The target is a TIGR04282 family arsenosugar biosynthesis glycosyltransferase from uncultured Pseudoteredinibacter sp.

Target sequence: MSKQNQRLLIQFAKWPELGQVKTRMQPHLNVQQSKALHSNLLRFCAGRLYQPQRWQSQLCLAGRSFDPQRDREKVLSELDIQQALQCATQGEGDLGARMKLAAELGLASNKSVVIVGSDCPFIDPSYIEDAFEQLESSSEVVVGPAFDGGYVLIGLASSAVLSVVFDNMPWSQSHLFEKTLAELQNQKVSYSILNRLNDIDRPEDLILLDDVAEAAAWY

Starting minibinder: MRRKDLPAVVDGKRYDEKRKRPRPIMLVLFKEDDDNYEVKFLDYDQPRSVARPGSRATREELEALLRAAERRGGRYILGPEQIERLRRLLER

Modelled complex:
Amino acid sequence: MSKQNQRLLIQFAKWPELGQVKTRMQPHLNVQQSKALHSNLLRFCAGRLYQPQRWQSQLCLAGRSFDPQRDREKVLSELDIQQALQCATQGEGDLGARMKLAAELGLASNKSVVIVGSDCPFIDPSYIEDAFEQLESSSEVVVGPAFDGGYVLIGLASSAVLSVVFDNMPWSQSHLFEKTLAELQNQKVSYSILNRLNDIDRPEDLILLDDVAEAAAWY
Amino acid sequence: MRRKDLPAVVDGKRYDEKRKRPRPIMLVLFKEDDDNYEVKFLDYDQPRSVARPGSRATREELEALLRAAERRGGRYILGPEQIERLRRLLER
């Protein structure tokens, strides 16, 4: 059985609507610059992590209604994405409910699911490979922590742990990672922790893009 | 709900005798009682490091680590914020 048929990478993103994305960049960036930055990060992450020989790839969007199967090619064209990604919508509820649903659906047809955001240009294919290898060997959950106290990556190898990971979590708060580890420890769920990475969310993060050659015109 | 039950996550470096240089690490510290802690040690040059249950430290051992880090005299190199996180854990 081929490993790429058992691995699903899901990239979460908001649709790049003017005024609705990268709002913490105001007033340093205007709304057009924030939309451009978000769109370029989304596209860069999708392209960089597209490895169809190693895993299936899905773009899971919020903020616009569409039929993922019927509208797939139109959606990818509007986002200027060249890669043949699956498309999905995030559904309702808080971030936890949305990720839980995406993971449930992914695990119905795959042995493991890795969810990433679109705010971290430093995730590369080897980081994703490490996540899948941990899920395939000894871990029910893998976490890629962020410096802001959240995480840039969460991976799941079992639908049995989804409530532990996603229910009643302090989304967007500085102790999200710590709370996630506490719940995993308390429920005796096996887990791995990957290297901590920065995401791009606030004006002070923009200097980190100096290390990303492609970012010269992102905003 | 229960912030007192959160682990302390302490990032830093530890001197690696084999490579003759500091290496990035993470300590995840769960308080079990007033004197005992479960400790997970992760070495980030090896991204496949797996946090394991069962490793333990006493308060006295962690206090010694804190004192050595404050004086820059041990294997562990911790910045001021990380030293403070460890101190707060020991005070809870």

All structures and effects on binding described here come from computation, not from experiment.

## Candidate 1

Leu6Tyr/Phe30Ser/Ala51Leu comes out far behind the starting binder, our first reference, in the prediction. In the reference, binder Leu6 rests against target His175, Glu178 and Lys179, Phe30 covers target Leu181 and Gln185, and Ala51 grazes target Tyr191. The candidate cannot be placed reliably, so its contacts are unknown.

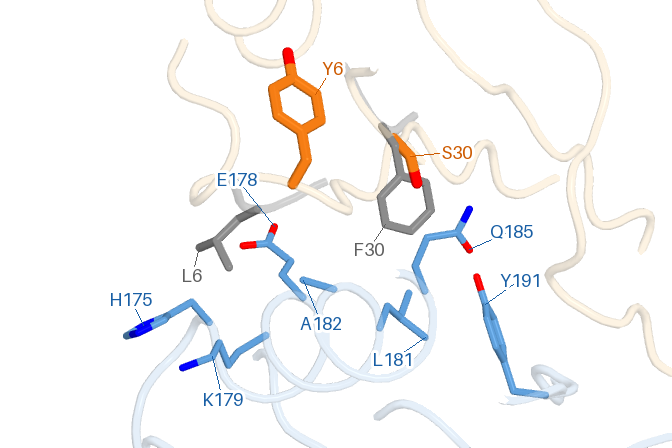
Leu6Tyr/Phe30Ser overlaid on the reference pose, with old side chains gray, new ones orange and target residues, including His175 and Leu181, blue. Only one of the repeated predictions is pictured each time, with dashes for its possible hydrogen bonds; some don't hold up in repeat predictions, and the text doesn't count them.

## Candidate 2

Lys40His/Leu42Phe/Tyr44Phe is predicted to stabilize the complex and becomes the reference. All three changes lie on the binder's third strand. His40 keeps the lysine's contact with target Tyr191 and adds a hydrogen bond. Phe42 reaches Tyr191 as well as target Ile193, while Phe44 spans target Ile193, Leu194 and Asn195, where tyrosine met only Asn195. Broader coverage of this largely hydrophobic stretch plausibly helps, though the credit is shared.

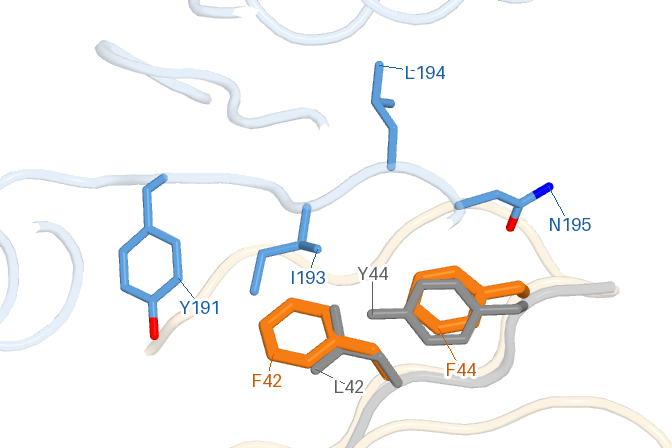
Leu42Phe/Tyr44Phe beside target Tyr191, Ile193, Leu194 and Asn195.

## Candidate 3

Leu62Val comes out behind in the prediction. Neither side chain at this position in the binder's first helix has lasting contact with the target, yet binder His40 loses its hold on target Tyr191. Valine is shorter and less suited to helices, so an indirect effect through the fold is possible.

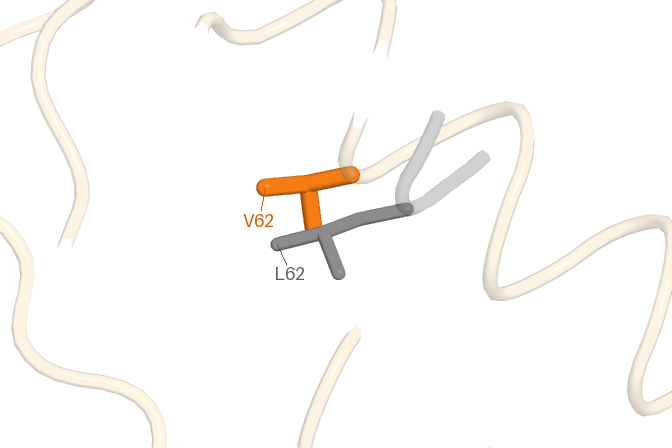
Leu62Val, with no target residue near enough to draw.

## Candidate 4

With Pro47Gly, the binder comes out ahead in the prediction, and the change is kept. The loop proline made no stable contact, and glycine only brushes target Asp130 and Asn195. Nearby, however, binder Ser49 gains a hydrogen bond to the backbone of target Ile193, perhaps because a more flexible loop lets it settle. The gain comes despite binder Arg85 approaching the similarly charged target Arg196.

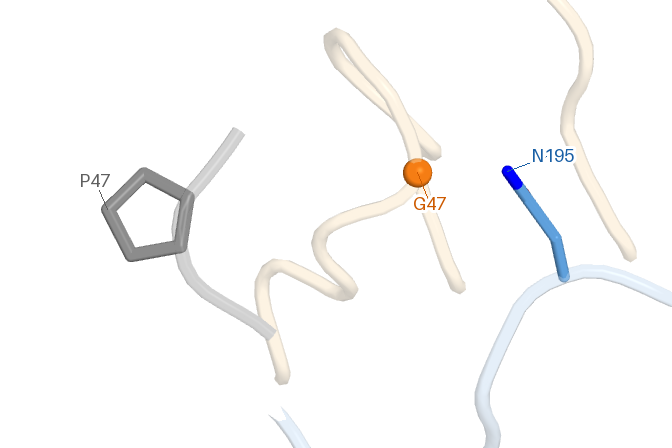
Pro47Gly near target Asn195, with the old binder overlaid on the new pose.

## Candidate 5

Met1Glu/Leu6Val/Phe42Asn is predicted to destabilize the complex greatly. Glu1 gives up methionine's contacts with target Lys179 and Ala182. Of the earlier target partners, Val6 retains only Glu178 and Asn42 only Ile193, and binder His40 lets go of target Tyr191. A new salt bridge from binder Arg3 to target Glu183 apparently cannot repay so much lost packing.

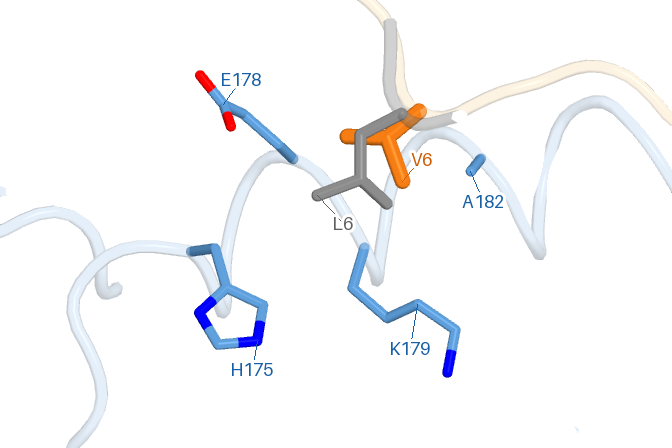
Leu6Val beside target His175, Glu178 and Lys179.

## Candidate 6

The prediction puts Leu6Val/Asp11Glu/Phe44Trp behind the reference. Glu11 preserves the salt bridge to target Arg196, and Trp44 keeps phenylalanine's partners while adding a hydrogen bond to the backbone of target Ile193. The visible losses lie in the binder's opening loop: Val6 again misses target His175 and Lys179, and Pro7 leaves target Glu178. That loop may account for the decline, but no change is isolated.

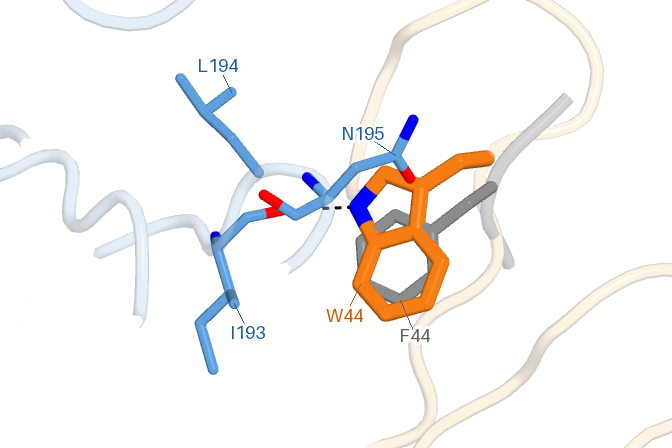
Phe44Trp against target Ile193, Leu194 and Asn195.

## Candidate 7

Phe42Leu/Phe44His/Gln46Glu falls far behind in the prediction. Leu42 touches target Ile193 and Leu194 but leaves Tyr191 and Ser192. His44 hydrogen-bonds to target Asn195 while abandoning Ile193 and Leu194, and position 46 stays out of contact. The binder shifts, breaking the salt bridge between its Arg48 and target Glu133, which suggests that the two phenyl rings help seat it.

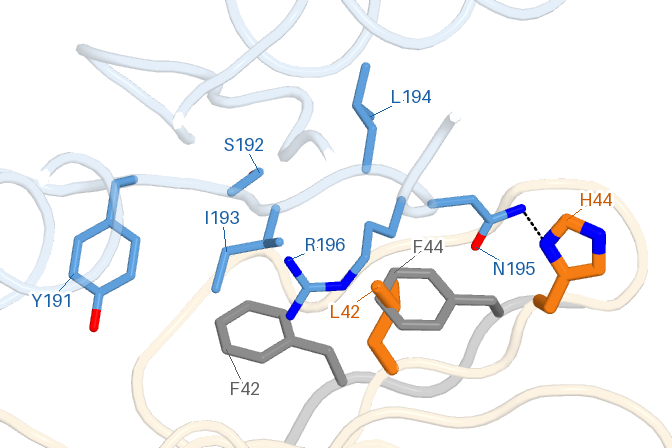
Phe42Leu/Phe44His along the target stretch from Tyr191 to Arg196.

## Candidate 8

Arg3Tyr/Leu6Phe/Met26Ile is predicted to destabilize the complex. Both new aromatic residues lose touch with the target, removing Arg3's hydrogen bond to target His175 and all of Leu6's packing. On the second strand, Met26 lay against target Phe177 and Ile193, whereas the shorter, branched isoleucine makes only glancing contacts. Polar contacts gained elsewhere do not appear to compensate.

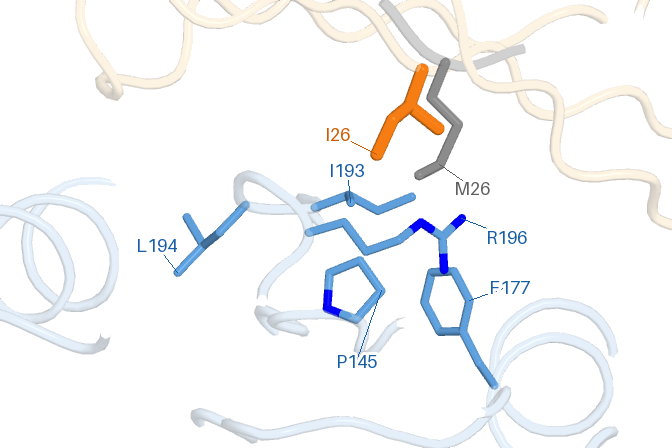
Met26Ile near target Pro145, Phe177 and Ile193.

## Candidate 9

Asp45Val/Val50Thr/Gly54Pro comes out ahead in the prediction and is carried forward as the reference. None of these positions holds a contact with the target before or after, and binder Met1 even loses target Lys179, so the contacts do not explain the gain. Valine and threonine suit strands and proline restricts a loop, which might steady the binder's shape.

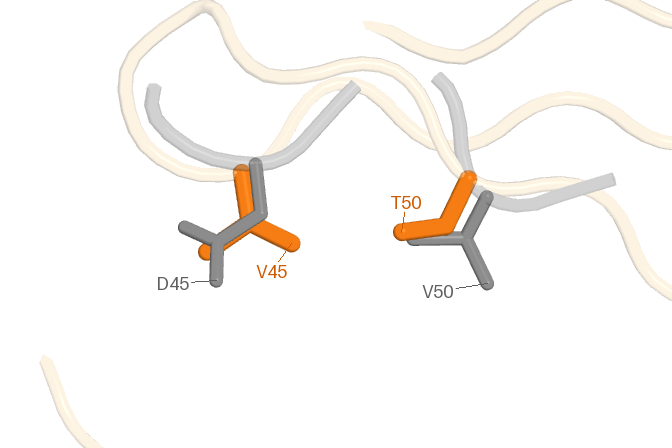
Asp45Val/Val50Thr, with no target residue within drawing range.

## Candidate 10

A large destabilization is predicted for Pro7Met/Val9Ile/Ser49Val. Met7 loses proline's contacts with target Glu178 and Ala182, although Ile9 extends from target Phe177 to Glu178 and Leu181. Val49 has no hydroxyl to bond with the backbone of target Ile193, and also drops serine's backbone hydrogen bond to target Gln134. Binder Arg3 leaves target His175 too, so the damage may come from both regions.

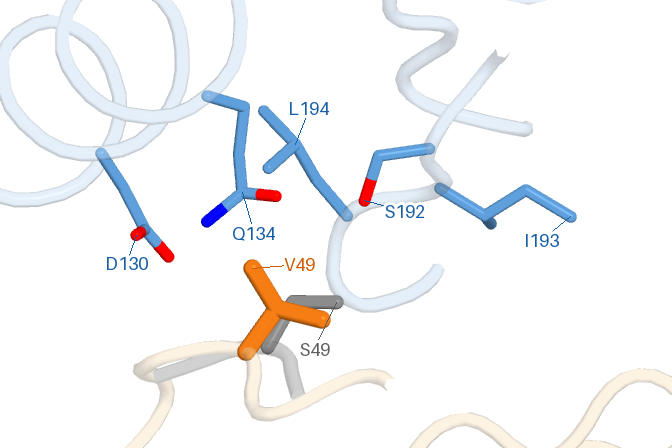
Ser49Val among target Asp130, Gln134, Ile193 and Leu194.

## Candidate 11

Phe44Ser alone leaves the binder far behind in the prediction. Serine hydrogen-bonds to target Asn195 but gives up the ring's packing across Ile193, Leu194 and Asn195. Binder His40 and Phe42 also lose contacts, with target Tyr191 and Ser192 respectively. One polar bond seems a poor exchange for a broad nonpolar face that supports the whole strand.

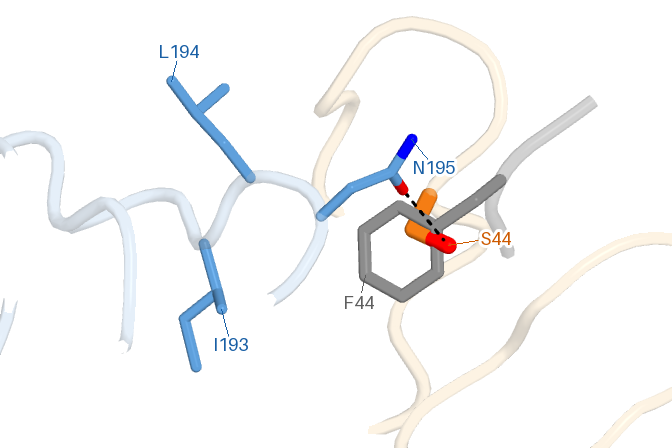
Phe44Ser next to target Ile193, Leu194 and Asn195.

## Candidate 12

Met1Gln/Val9Thr/Phe30Leu is predicted to destabilize the complex substantially. Thr9 stays on target Phe177 and adds hydrogen bonds to target Glu178 and Arg196, but Gln1 leaves target Ala182 and Leu30 no longer reaches target Leu181. Binder Arg3 and Glu38 lose their hydrogen bonds to target His175 and Gln185. Together, these losses along the target helix and the loop before it probably outweigh the new bonds.

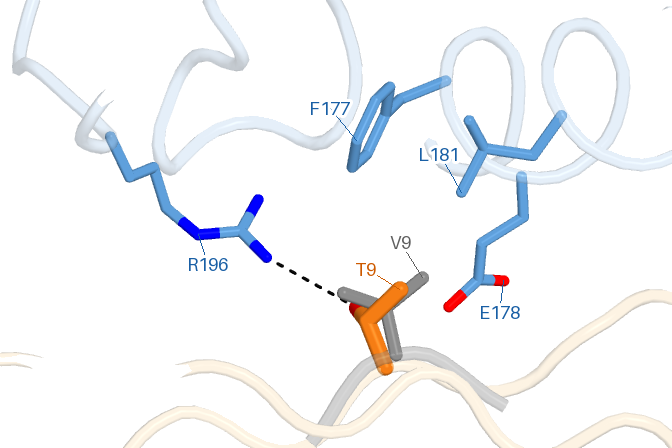
Val9Thr near target Phe177, Glu178 and Arg196.

## Candidate 13

In the prediction, Phe44Met trails the reference by a wide margin. Methionine still meets target Leu194 and Asn195 but misses Ile193. Binder Ser49 loses its backbone hydrogen bonds to target Asp130 and Gln134, and Arg3 its bond to target His175. Hydrophobic character alone thus seems insufficient here; the flat, rigid ring probably matters.

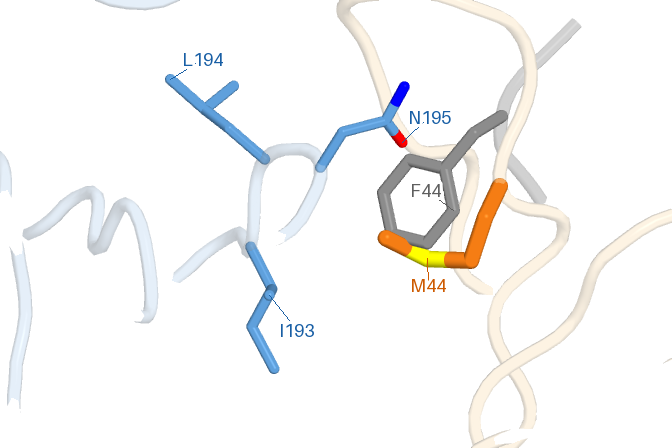
Phe44Met alongside target Ile193, Leu194 and Asn195.

## Candidate 14

Met1Ala/Arg3Glu/Met26Gln comes out behind in the prediction. Ala1 trades packing on target Ala182 for a backbone hydrogen bond to Glu183. Glu3 scarcely reaches target His175, perhaps disfavored by the nearby target Glu178. Gln26 keeps target Ile193 and bonds to the backbone of Leu194, but loses Phe177, an aromatic partner likely better served by methionine.

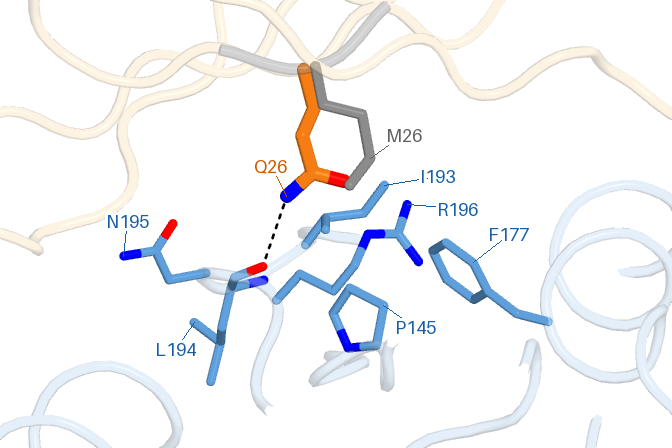
Met26Gln near target Phe177, Ile193 and Leu194.

## Candidate 15

For Val28Thr/Phe30Trp/Glu38Tyr, the prediction is a strongly destabilized complex. Thr28 loosens valine's contact with target Leu181, and Tyr38 forfeits the hydrogen bond to target Gln185. Trp30 keeps both of those partners and adds target Ala182, yet binder His40 and Phe42 come away from target Tyr191. The larger ring may crowd the neighboring strand, though the other changes could equally be responsible.

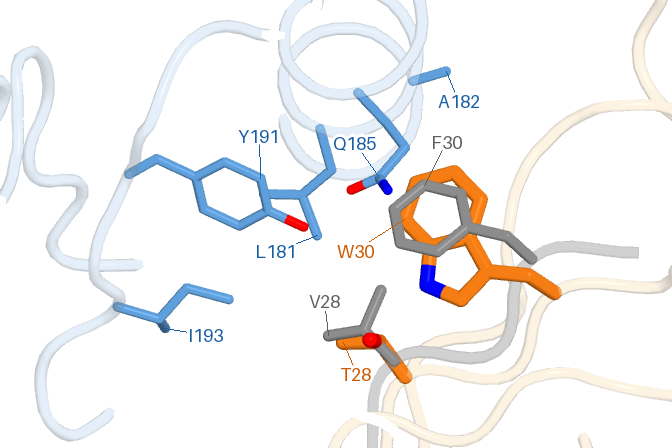
Val28Thr/Phe30Trp facing target Leu181, Ala182 and Gln185.

## Candidate 16

Asp11Glu/Phe30Ser/Phe42Met ends up well behind, with a large predicted loss. Glu11 again keeps the salt bridge to target Arg196. Ser30 hydrogen-bonds to target Gln185 but uncovers Leu181, while Met42 holds target Tyr191 and Ile193 without Ser192. Binder Met26 also leaves target Phe177, and Glu38 leaves Gln185. Reduced hydrophobic coverage is a likely cause.

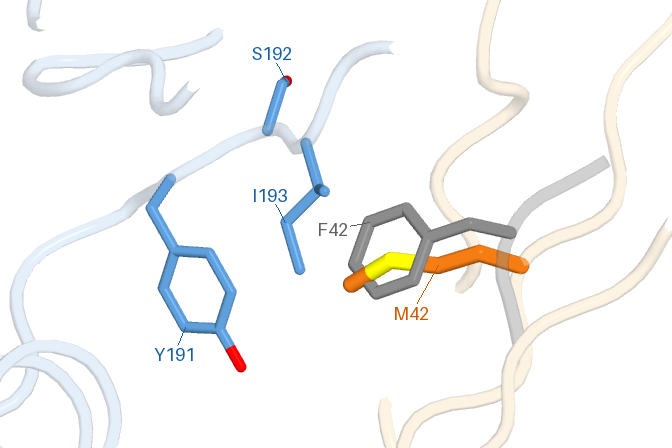
Phe42Met against target Tyr191, Ser192 and Ile193.

## Candidate 17

Val9Glu/Asp11His/Arg48Tyr is predicted to destabilize the complex severely. No dependable binding arrangement emerges, so only the old contacts guide us. The changes put a charge where Val9 met target Phe177 and remove the partners for two salt bridges, binder Asp11 to target Arg196 and binder Arg48 to target Glu133.

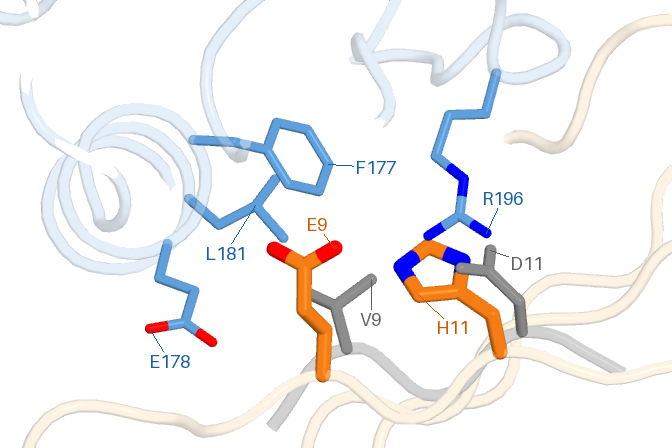
Val9Glu/Asp11His shown with target Phe177, Glu178, Leu181 and Arg196.

## What the target asks of a binder

Candidate 9 is the best design overall, far ahead of the start in the prediction and with a confidently modelled interface. It carries Lys40His/Leu42Phe/Tyr44Phe/Asp45Val/Pro47Gly/Val50Thr/Gly54Pro.

Final sequence: MRRKDLPAVVDGKRYDEKRKRPRPIMLVLFKEDDDNYEVHFFDFVQGRSTARPPSRATREELEALLRAAERRGGRYILGPEQIERLRRLLER

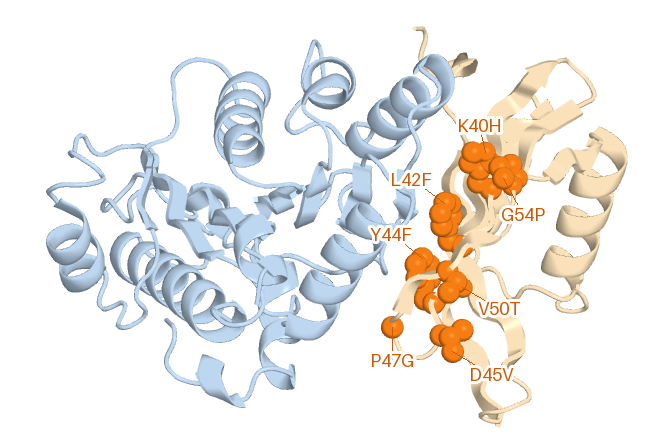
The final complex, with the target pale blue, the binder pale orange and side chains that differ from the start as orange spheres.

The predictions favor a row of rings, binder His40, Phe42 and Phe44, along target Tyr191 to Asn195. Single changes support Phe44 most directly, along with a flexible Gly47 and the retention of Leu62 outside the interface.

They also favor nonpolar side chains on the target helix: binder Val9 and Met26 at Phe177, Val28 and Phe30 at Leu181, and Leu6 and Pro7 around Glu178. Polar partners complete the site, with binder Arg3 at target His175, Asp11 at Arg196, Glu38 at Gln185, Arg48 at Glu133 and Ser49 at the Ile193 backbone. These preferences are less certain because the positions were changed only in groups.

The main thing to avoid is trading hydrophobic coverage for an extra hydrogen bond, an exchange that repeatedly accompanies weaker predicted binding.